# Shaping a helical minibinder against a DUF1330 domain

The site on this bacterial DUF1330 domain-containing protein posed a mixed chemical problem. Its helices exposed alanine, proline and leucine next to lysine, arginine and aspartate, so a binder had to cover nonpolar surface while accommodating charges of both signs.

Target sequence: MSIVDPDKDRLPDILAGIPADTPIVMLNLLRFRAVAHYRKSGDADYDGREAYRRYSEVAFRKVEGVGGKLIWSGDALAGVIAPPDEHWDEVLLVRYPSIQAFAAMLADPEYREATRHRTAALEEARLVAMKQSP

Starting minibinder, 76 residues: SEVLEEIIDELLGIIIILIVLIHDTRSAIKANKAAGGGDDSPVMKKLKAILKFLQKLKKIVKKLRKAVKEENAKNN

In silico complex, binder last:
Amino acid sequence: MSIVDPDKDRLPDILAGIPADTPIVMLNLLRFRAVAHYRKSGDADYDGREAYRRYSEVAFRKVEGVGGKLIWSGDALAGVIAPPDEHWDEVLLVRYPSIQAFAAMLADPEYREATRHRTAALEEARLVAMKQSP
Amino acid sequence: SEVLEEIIDELLGIIIILIVLIHDTRSAIKANKAAGGGDDSPVMKKLKAILKFLQKLKKIVKKLRKAVKEENAKNN
């Protein structure tokens, strides 16, 4: 079962349940499509990585705009412990000053418009909200 | 329809903003208590009234979004 976007019906309750007023880190696990696929226009003439780059041009400005920061990124080399058919391409860690900052970014109209590129880019994704352990 | 889908998406954005405002109001209540504010003070009463209003509004907007989604599904 392929999942690239949040469940919009569950998203509000998920956001409301994350502790407020404390820094969080978003773990992004990404697998890119071979060909970017847009909901309205279909297959693009570029791959999922290029679509993700287009999303990232807007998204990283919005991350910074709410006080967030990309703190780590890396290409996935291998699933050392994983089901045989599970693989990822890239991992990002993005820190936000709070869940409110992350949510404010999600509500931004320019960010929301840019997410069409993110949806087009991805075959599979996970996004996990974390707090740093002491 | 495209119009109904746009409305559904805008209502989600409003719900998310309301969650931020609810969190901010709870934080203000906590800060007021830490500064020595009593539950009966005018400021504390106003903050709690705002919180209750925002929670009510969130419920209304969630219900509205659900209704628009159901109407959109009839057209597909």

The binder's first helix supplied most of the interface, while lysine and arginine on its second helix paired with target aspartates. All structures, and the effect of every substitution, were computed rather than measured. Each candidate was built on the best sequence so far, called the working design, and compared with it.

## Around target Arg112 and Pro12

Introducing E10D + G13A + I29M gave a predicted improvement in binding. Binder Asp10 kept the salt bridge to target Arg112, and Ala13 rested against target Ala107 and Arg112, which glycine had only grazed. Residue 29 made no lasting contact in either form. The added methyl group plausibly filled a gap and steadied the helix, although its effect was not isolated. This candidate became the working design.

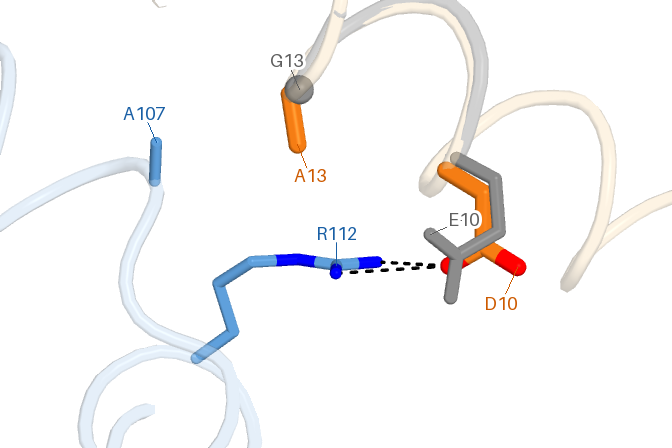
G13A and E10D beside target Ala107 and Arg112, with old side chains gray, new ones orange and target residues blue. In every panel, a dashed line is a polar contact in that particular model; the description keeps to bonds found in a majority of the models.

D10L + D24E + K62I weakened predicted binding and was set aside. Binder Leu10 gave up the salt bridge to target Arg112, and Ile62 the one to target Asp13, while Glu24 remained at the fringe of target Gln100. The lost charge pairs were the likeliest cause.

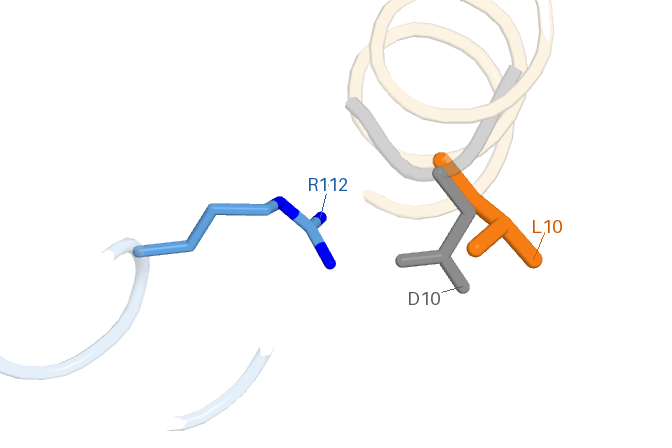
D10L beside target Arg112.

Grafting D9L + L12Y + D24N onto the working design greatly loosened its modelled grip. Binder Leu9 kept a backbone hydrogen bond with target Arg112 but could only lie against target Lys8, where aspartate had formed a salt bridge. Binder Tyr12 met target Lys8 and Pro12 as leucine had, and Asn24 stayed marginal. The missing charge or the bulky ring may have been responsible.

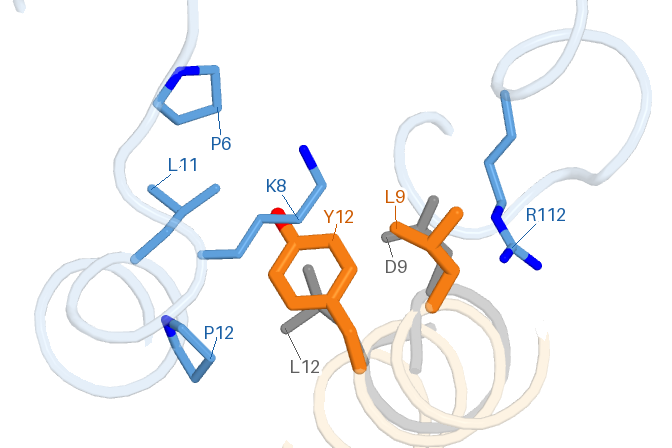
L12Y and D9L among target Lys8, Leu11, Pro12 and Arg112.

After D10T + A13R, the binder was expected to bind more loosely. Its Thr10 lost touch with target Arg112, and Arg13 gave up target Ala107 while bringing a positive charge close to that same arginine. Binder Asp9 gained a salt bridge to target Arg112, apparently without compensating fully.

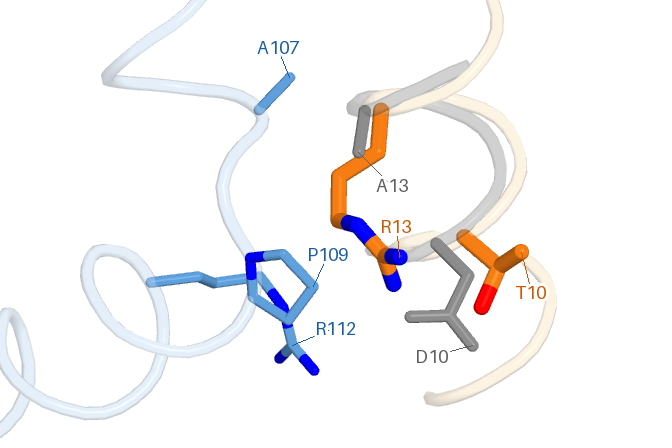
A13R and D10T near target Ala107, Pro109 and Arg112.

Introducing L12S + S27Q brought a steep decline in predicted binding. Binder Leu12 had covered target Lys8 and Pro12, and Ser27 had hydrogen-bonded to target Asp21. The candidate could not be placed reliably on the target, so the loss of nonpolar cover remained only a possible explanation.

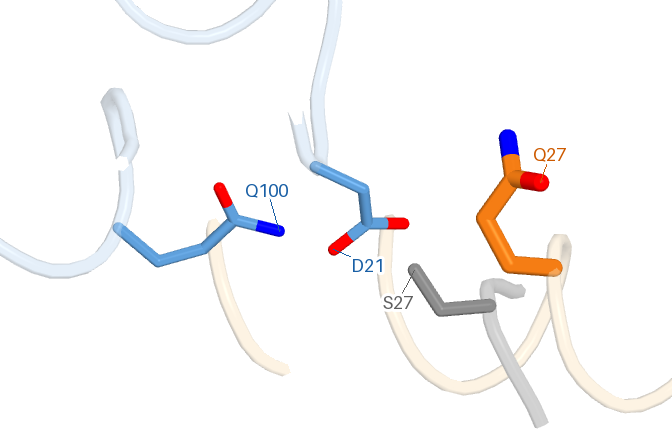
S27Q with target Asp21 and Gln100.

## The surface spanning target Ala16, Gln100 and Ala107

E5D + H23Y left predicted binding essentially unchanged and was not retained. Binder Asp5 formed a salt bridge to target Arg39, which glutamate had scarcely reached. Binder Tyr23 kept histidine's contacts with target Ala16, Ala20 and Gln100, added Ile99, and hydrogen-bonded to the target backbone at Leu15, Ala16 and Ile18. The contacts did not explain why these additions brought no gain.

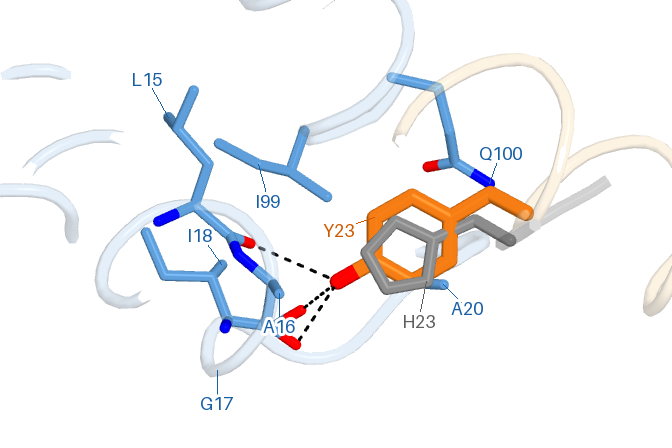
H23Y among target Leu15, Ala16, Ile18, Ala20, Ile99 and Gln100.

Adding I19L + D24S + K69Y to the working design sharply loosened its computed grip. Binder Leu19 still touched target Pro12 but no longer Ala16, and Ser24 lost a faint contact with target Gln100. On the second helix, Tyr69 could not replace lysine's salt bridge to target Asp9. Both poorer fit and lost charge pairing may have contributed.

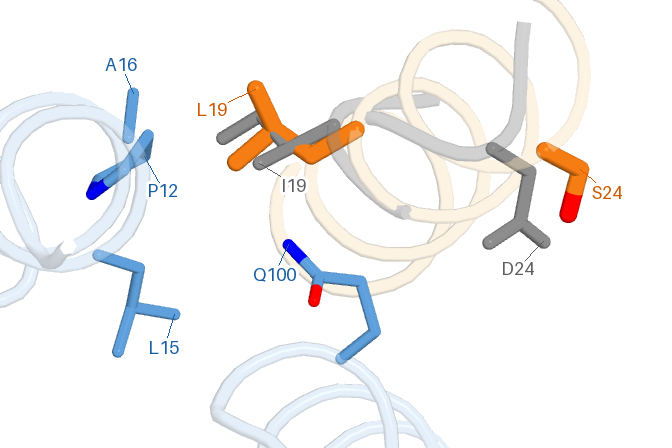
I19L and D24S with target Pro12, Leu15, Ala16 and Gln100.

After A13E + V20Q, the binder was predicted to bind far more loosely. No dependable model of the complex emerged. Binder Ala13 had faced target Ala107 and Arg112, and Val20 had faced target Gln100 and Ala103. Longer polar side chains would probably be costly to bury against these alanines, whose methyl groups offer no hydrogen bonds.

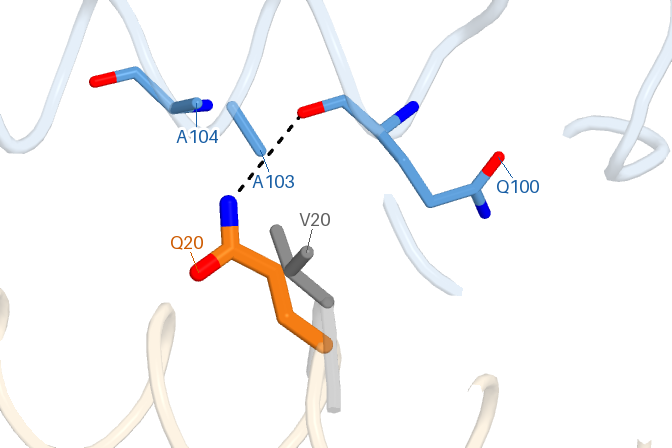
V20Q near target Gln100, Ala103 and Ala104.

Introducing I17M + K45V produced no appreciable shift in predicted binding, and the working design stood. Binder Met17 kept isoleucine's contact with target Ala107 and extended to Ala104, while residue 45 stayed clear of the target. The extra reach may have been offset by the cost of ordering a flexible side chain.

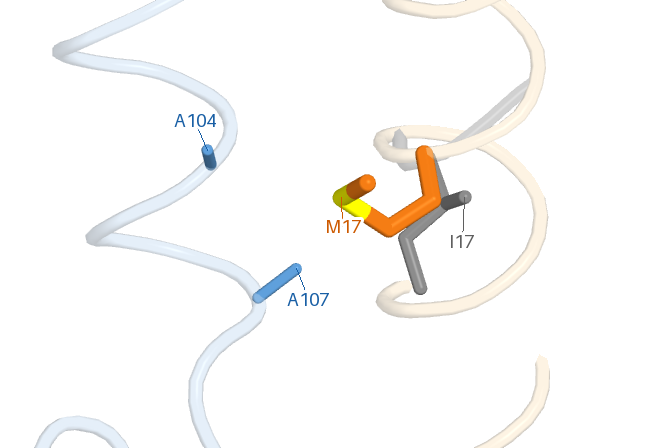
I17M beside target Ala104 and Ala107.

A13I + D24L weakened modelled binding. Binder Ile13 met target Ala107 and Arg112 as alanine had, but Leu24 lost its slight contact with target Gln100, and binder Val20 also drew away from that residue. A branched side chain at position 13 may have propped the helix off the surface.

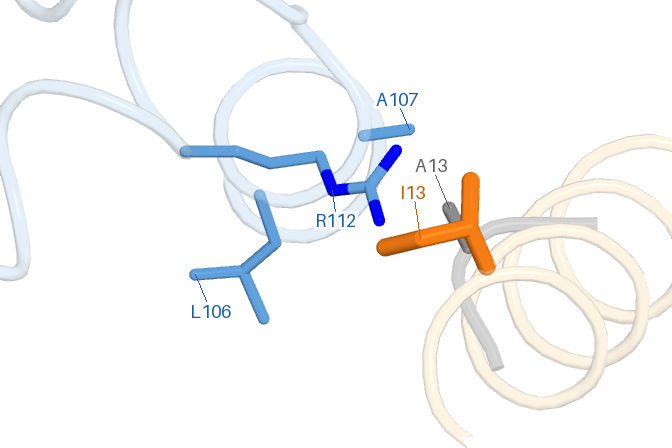
A13I against target Leu106, Ala107 and Arg112.

Grafting V20W + R65W onto the working design loosened its predicted grip considerably. Binder Trp20 left target Ala103 for Ala20 and Ile99 while keeping Gln100. Binder Trp65 exchanged a salt bridge with target Asp9 for packing against Lys8, Asp9 and Pro12. Elsewhere, binder His23 shifted from target Gln100 to Asp21, Ser27 lost its hydrogen bond, and Ala13 parted from target Arg112. This rearrangement suggested that the interface could not readily absorb the large rings.

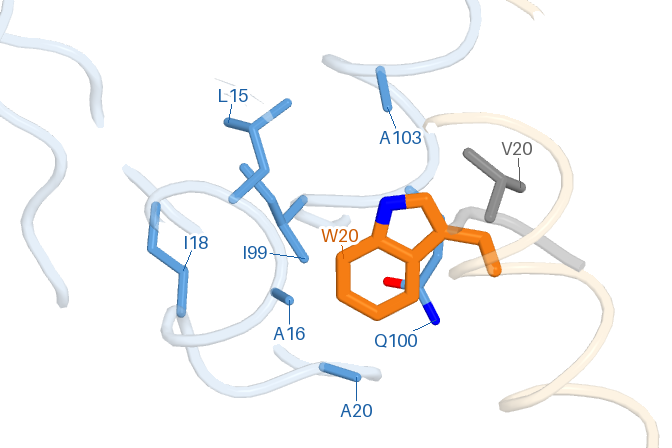
V20W among target Ala20, Ile99, Gln100 and Ala103.

## The ends and middle of the binder's first helix

After E2L + I16L + I17L, looser binding was predicted. Binder Leu2 lost glutamate's salt bridge to target Lys40. Binder Leu16 moved from target Leu15 and Ala103 to Leu106, whereas Leu17 stayed on target Ala107. Even an isomer could thus change partners, although its cost could not be separated from that of the lost charge.

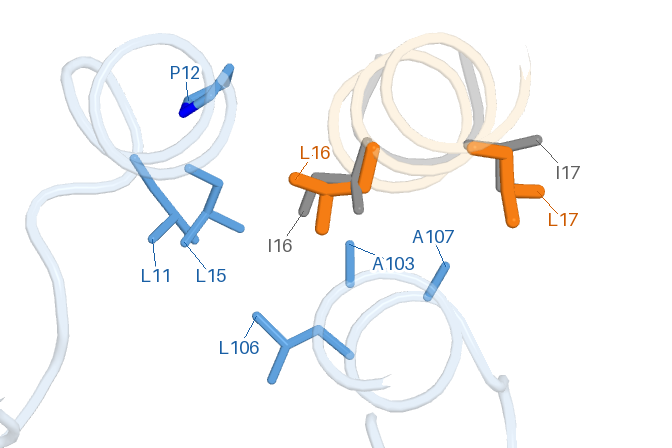
I16L and I17L with target Leu15, Ala103, Leu106 and Ala107.

Introducing E2D + S27N led to a decline in computed binding. Binder Asn27 preserved the hydrogen bond to target Asp21, but Asp2 only brushed target Lys40. Aspartate, one methylene shorter than glutamate, probably lacked the reach for that salt bridge.

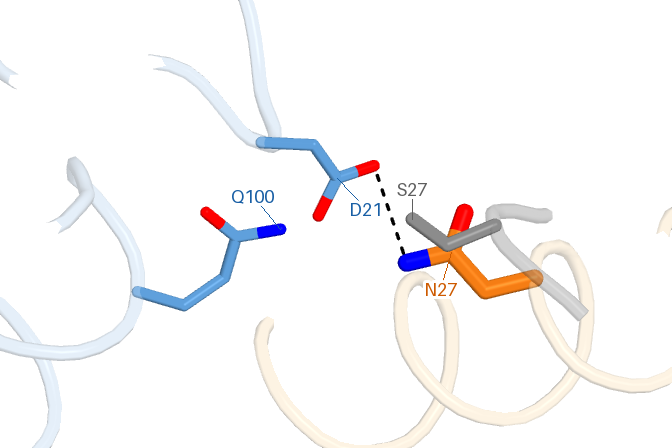
S27N near target Asp21 and Gln100.

E5K + A13L + I15K greatly weakened predicted binding and left the bound arrangement uncertain. Binder Glu5 had lain near target Arg39, Ala13 against target Ala107 and Arg112, and Ile15 against target Pro12. Charge repulsion, crowding and the loss of a nonpolar contact were, respectively, plausible penalties.

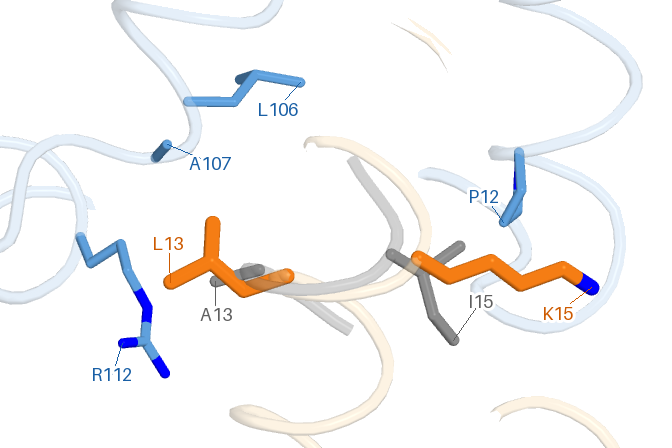
A13L and I15K with target Pro12, Leu106, Ala107 and Arg112.

Grafting H23M + K74R onto the working design greatly improved its modelled grip, and both substitutions were carried forward. Binder Met23 retained target Ala16, Ala20 and Gln100 and also reached Ile99. Binder Asp24 gained a hydrogen bond to target Gln100, despite approaching the like charge of target Asp21. Residue 74 made no persistent contact before or after, making methionine the likelier, though unproven, source. Because tyrosine had also reached Ile99 without benefit, the advantage perhaps lay in a flexible nonpolar chain that fitted without burying polar groups.

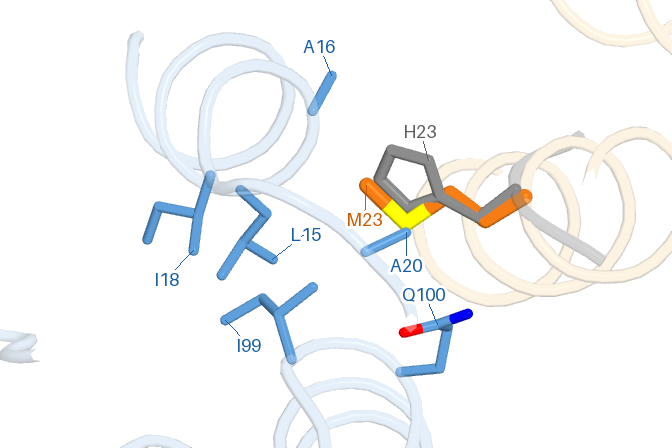
H23M among target Ala16, Ala20, Ile99 and Gln100.

After I17M + L57K + I60E, the binder was expected to bind much as before, and the candidate was not kept. Its Met17 again added target Ala104 to the contact with Ala107, again without evident benefit. Binder positions 57 and 60, on the second helix, stayed off the target whether nonpolar or charged.

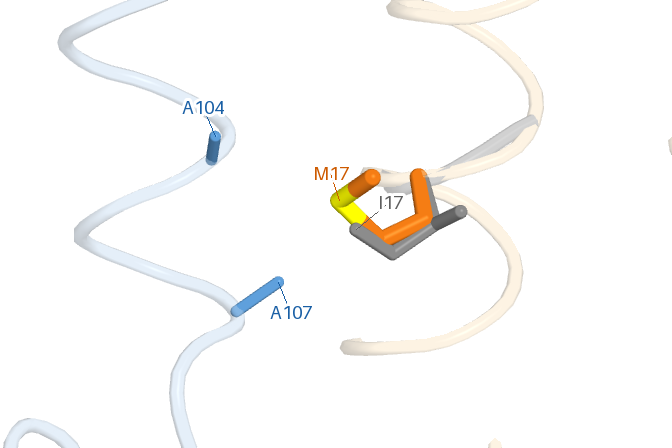
I17M next to target Ala104 and Ala107.

Introducing E2D + A13L + S27N caused a large decline in predicted binding. Binder Asp2 lost target Lys40, and Asn27 failed to keep the hydrogen bond to target Asp21. Binder Leu13 still met target Ala107 and Arg112, but binder Glu5, Ile17 and Val20 separated from target Arg39, Ala107 and Ala103, respectively. E2D + S27N had cost less on the earlier working design, which suggested that leucine wedged the helix outward.

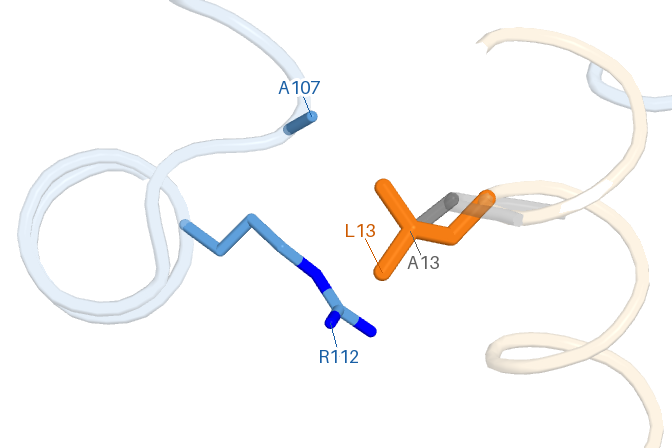
A13L beside target Ala107 and Arg112.

## The interface as a whole

The best design carried E10D + G13A + H23M + I29M + K74R. It was predicted to bind far better than the starting design, and its interface was modelled with confidence.

Final sequence: SEVLEEIIDDLLAIIIILIVLIMDTRSAMKANKAAGGGDDSPVMKKLKAILKFLQKLKKIVKKLRKAVKEENARNN

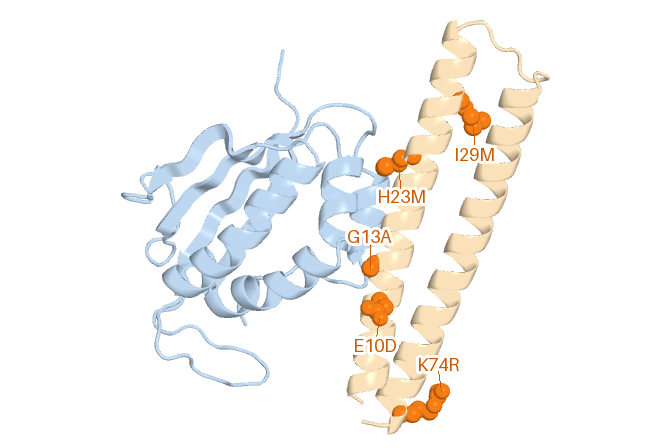
The final complex, with the target pale blue, the binder pale orange and side chains that differ from the start as orange spheres.

The predictions favored an aliphatic stripe along the binder's first helix. Leu12, Ile15, Ile16, Ile17, Ile19 and Val20 covered the target from Pro12 to Ala16 and from Gln100 to Ala107. Alanine fared best at binder position 13, facing target Ala107 and Arg112, and methionine at position 23, among target Ala16, Ala20, Ile99 and Gln100. Binder position 17 accepted methionine as readily as isoleucine.

Around this stripe, the predictions favored complementary charges with sufficient reach. Binder Glu2, Glu5, Asp9 and Asp10 paired with target Lys40, Arg39, Lys8 and Arg112, respectively. Binder Lys62 met target Asp13, and binder Arg65 and Lys69 met target Asp9, while binder Asp24 and Ser27 hydrogen-bonded to target Gln100 and Asp21. Since substitutions always came in groups, individual costs remained inferences, but the predictions argued against breaking these salt bridges, shortening binder Glu2, exceeding alanine's size at position 13, or placing polar or bulky aromatic side chains at positions 12 and 20.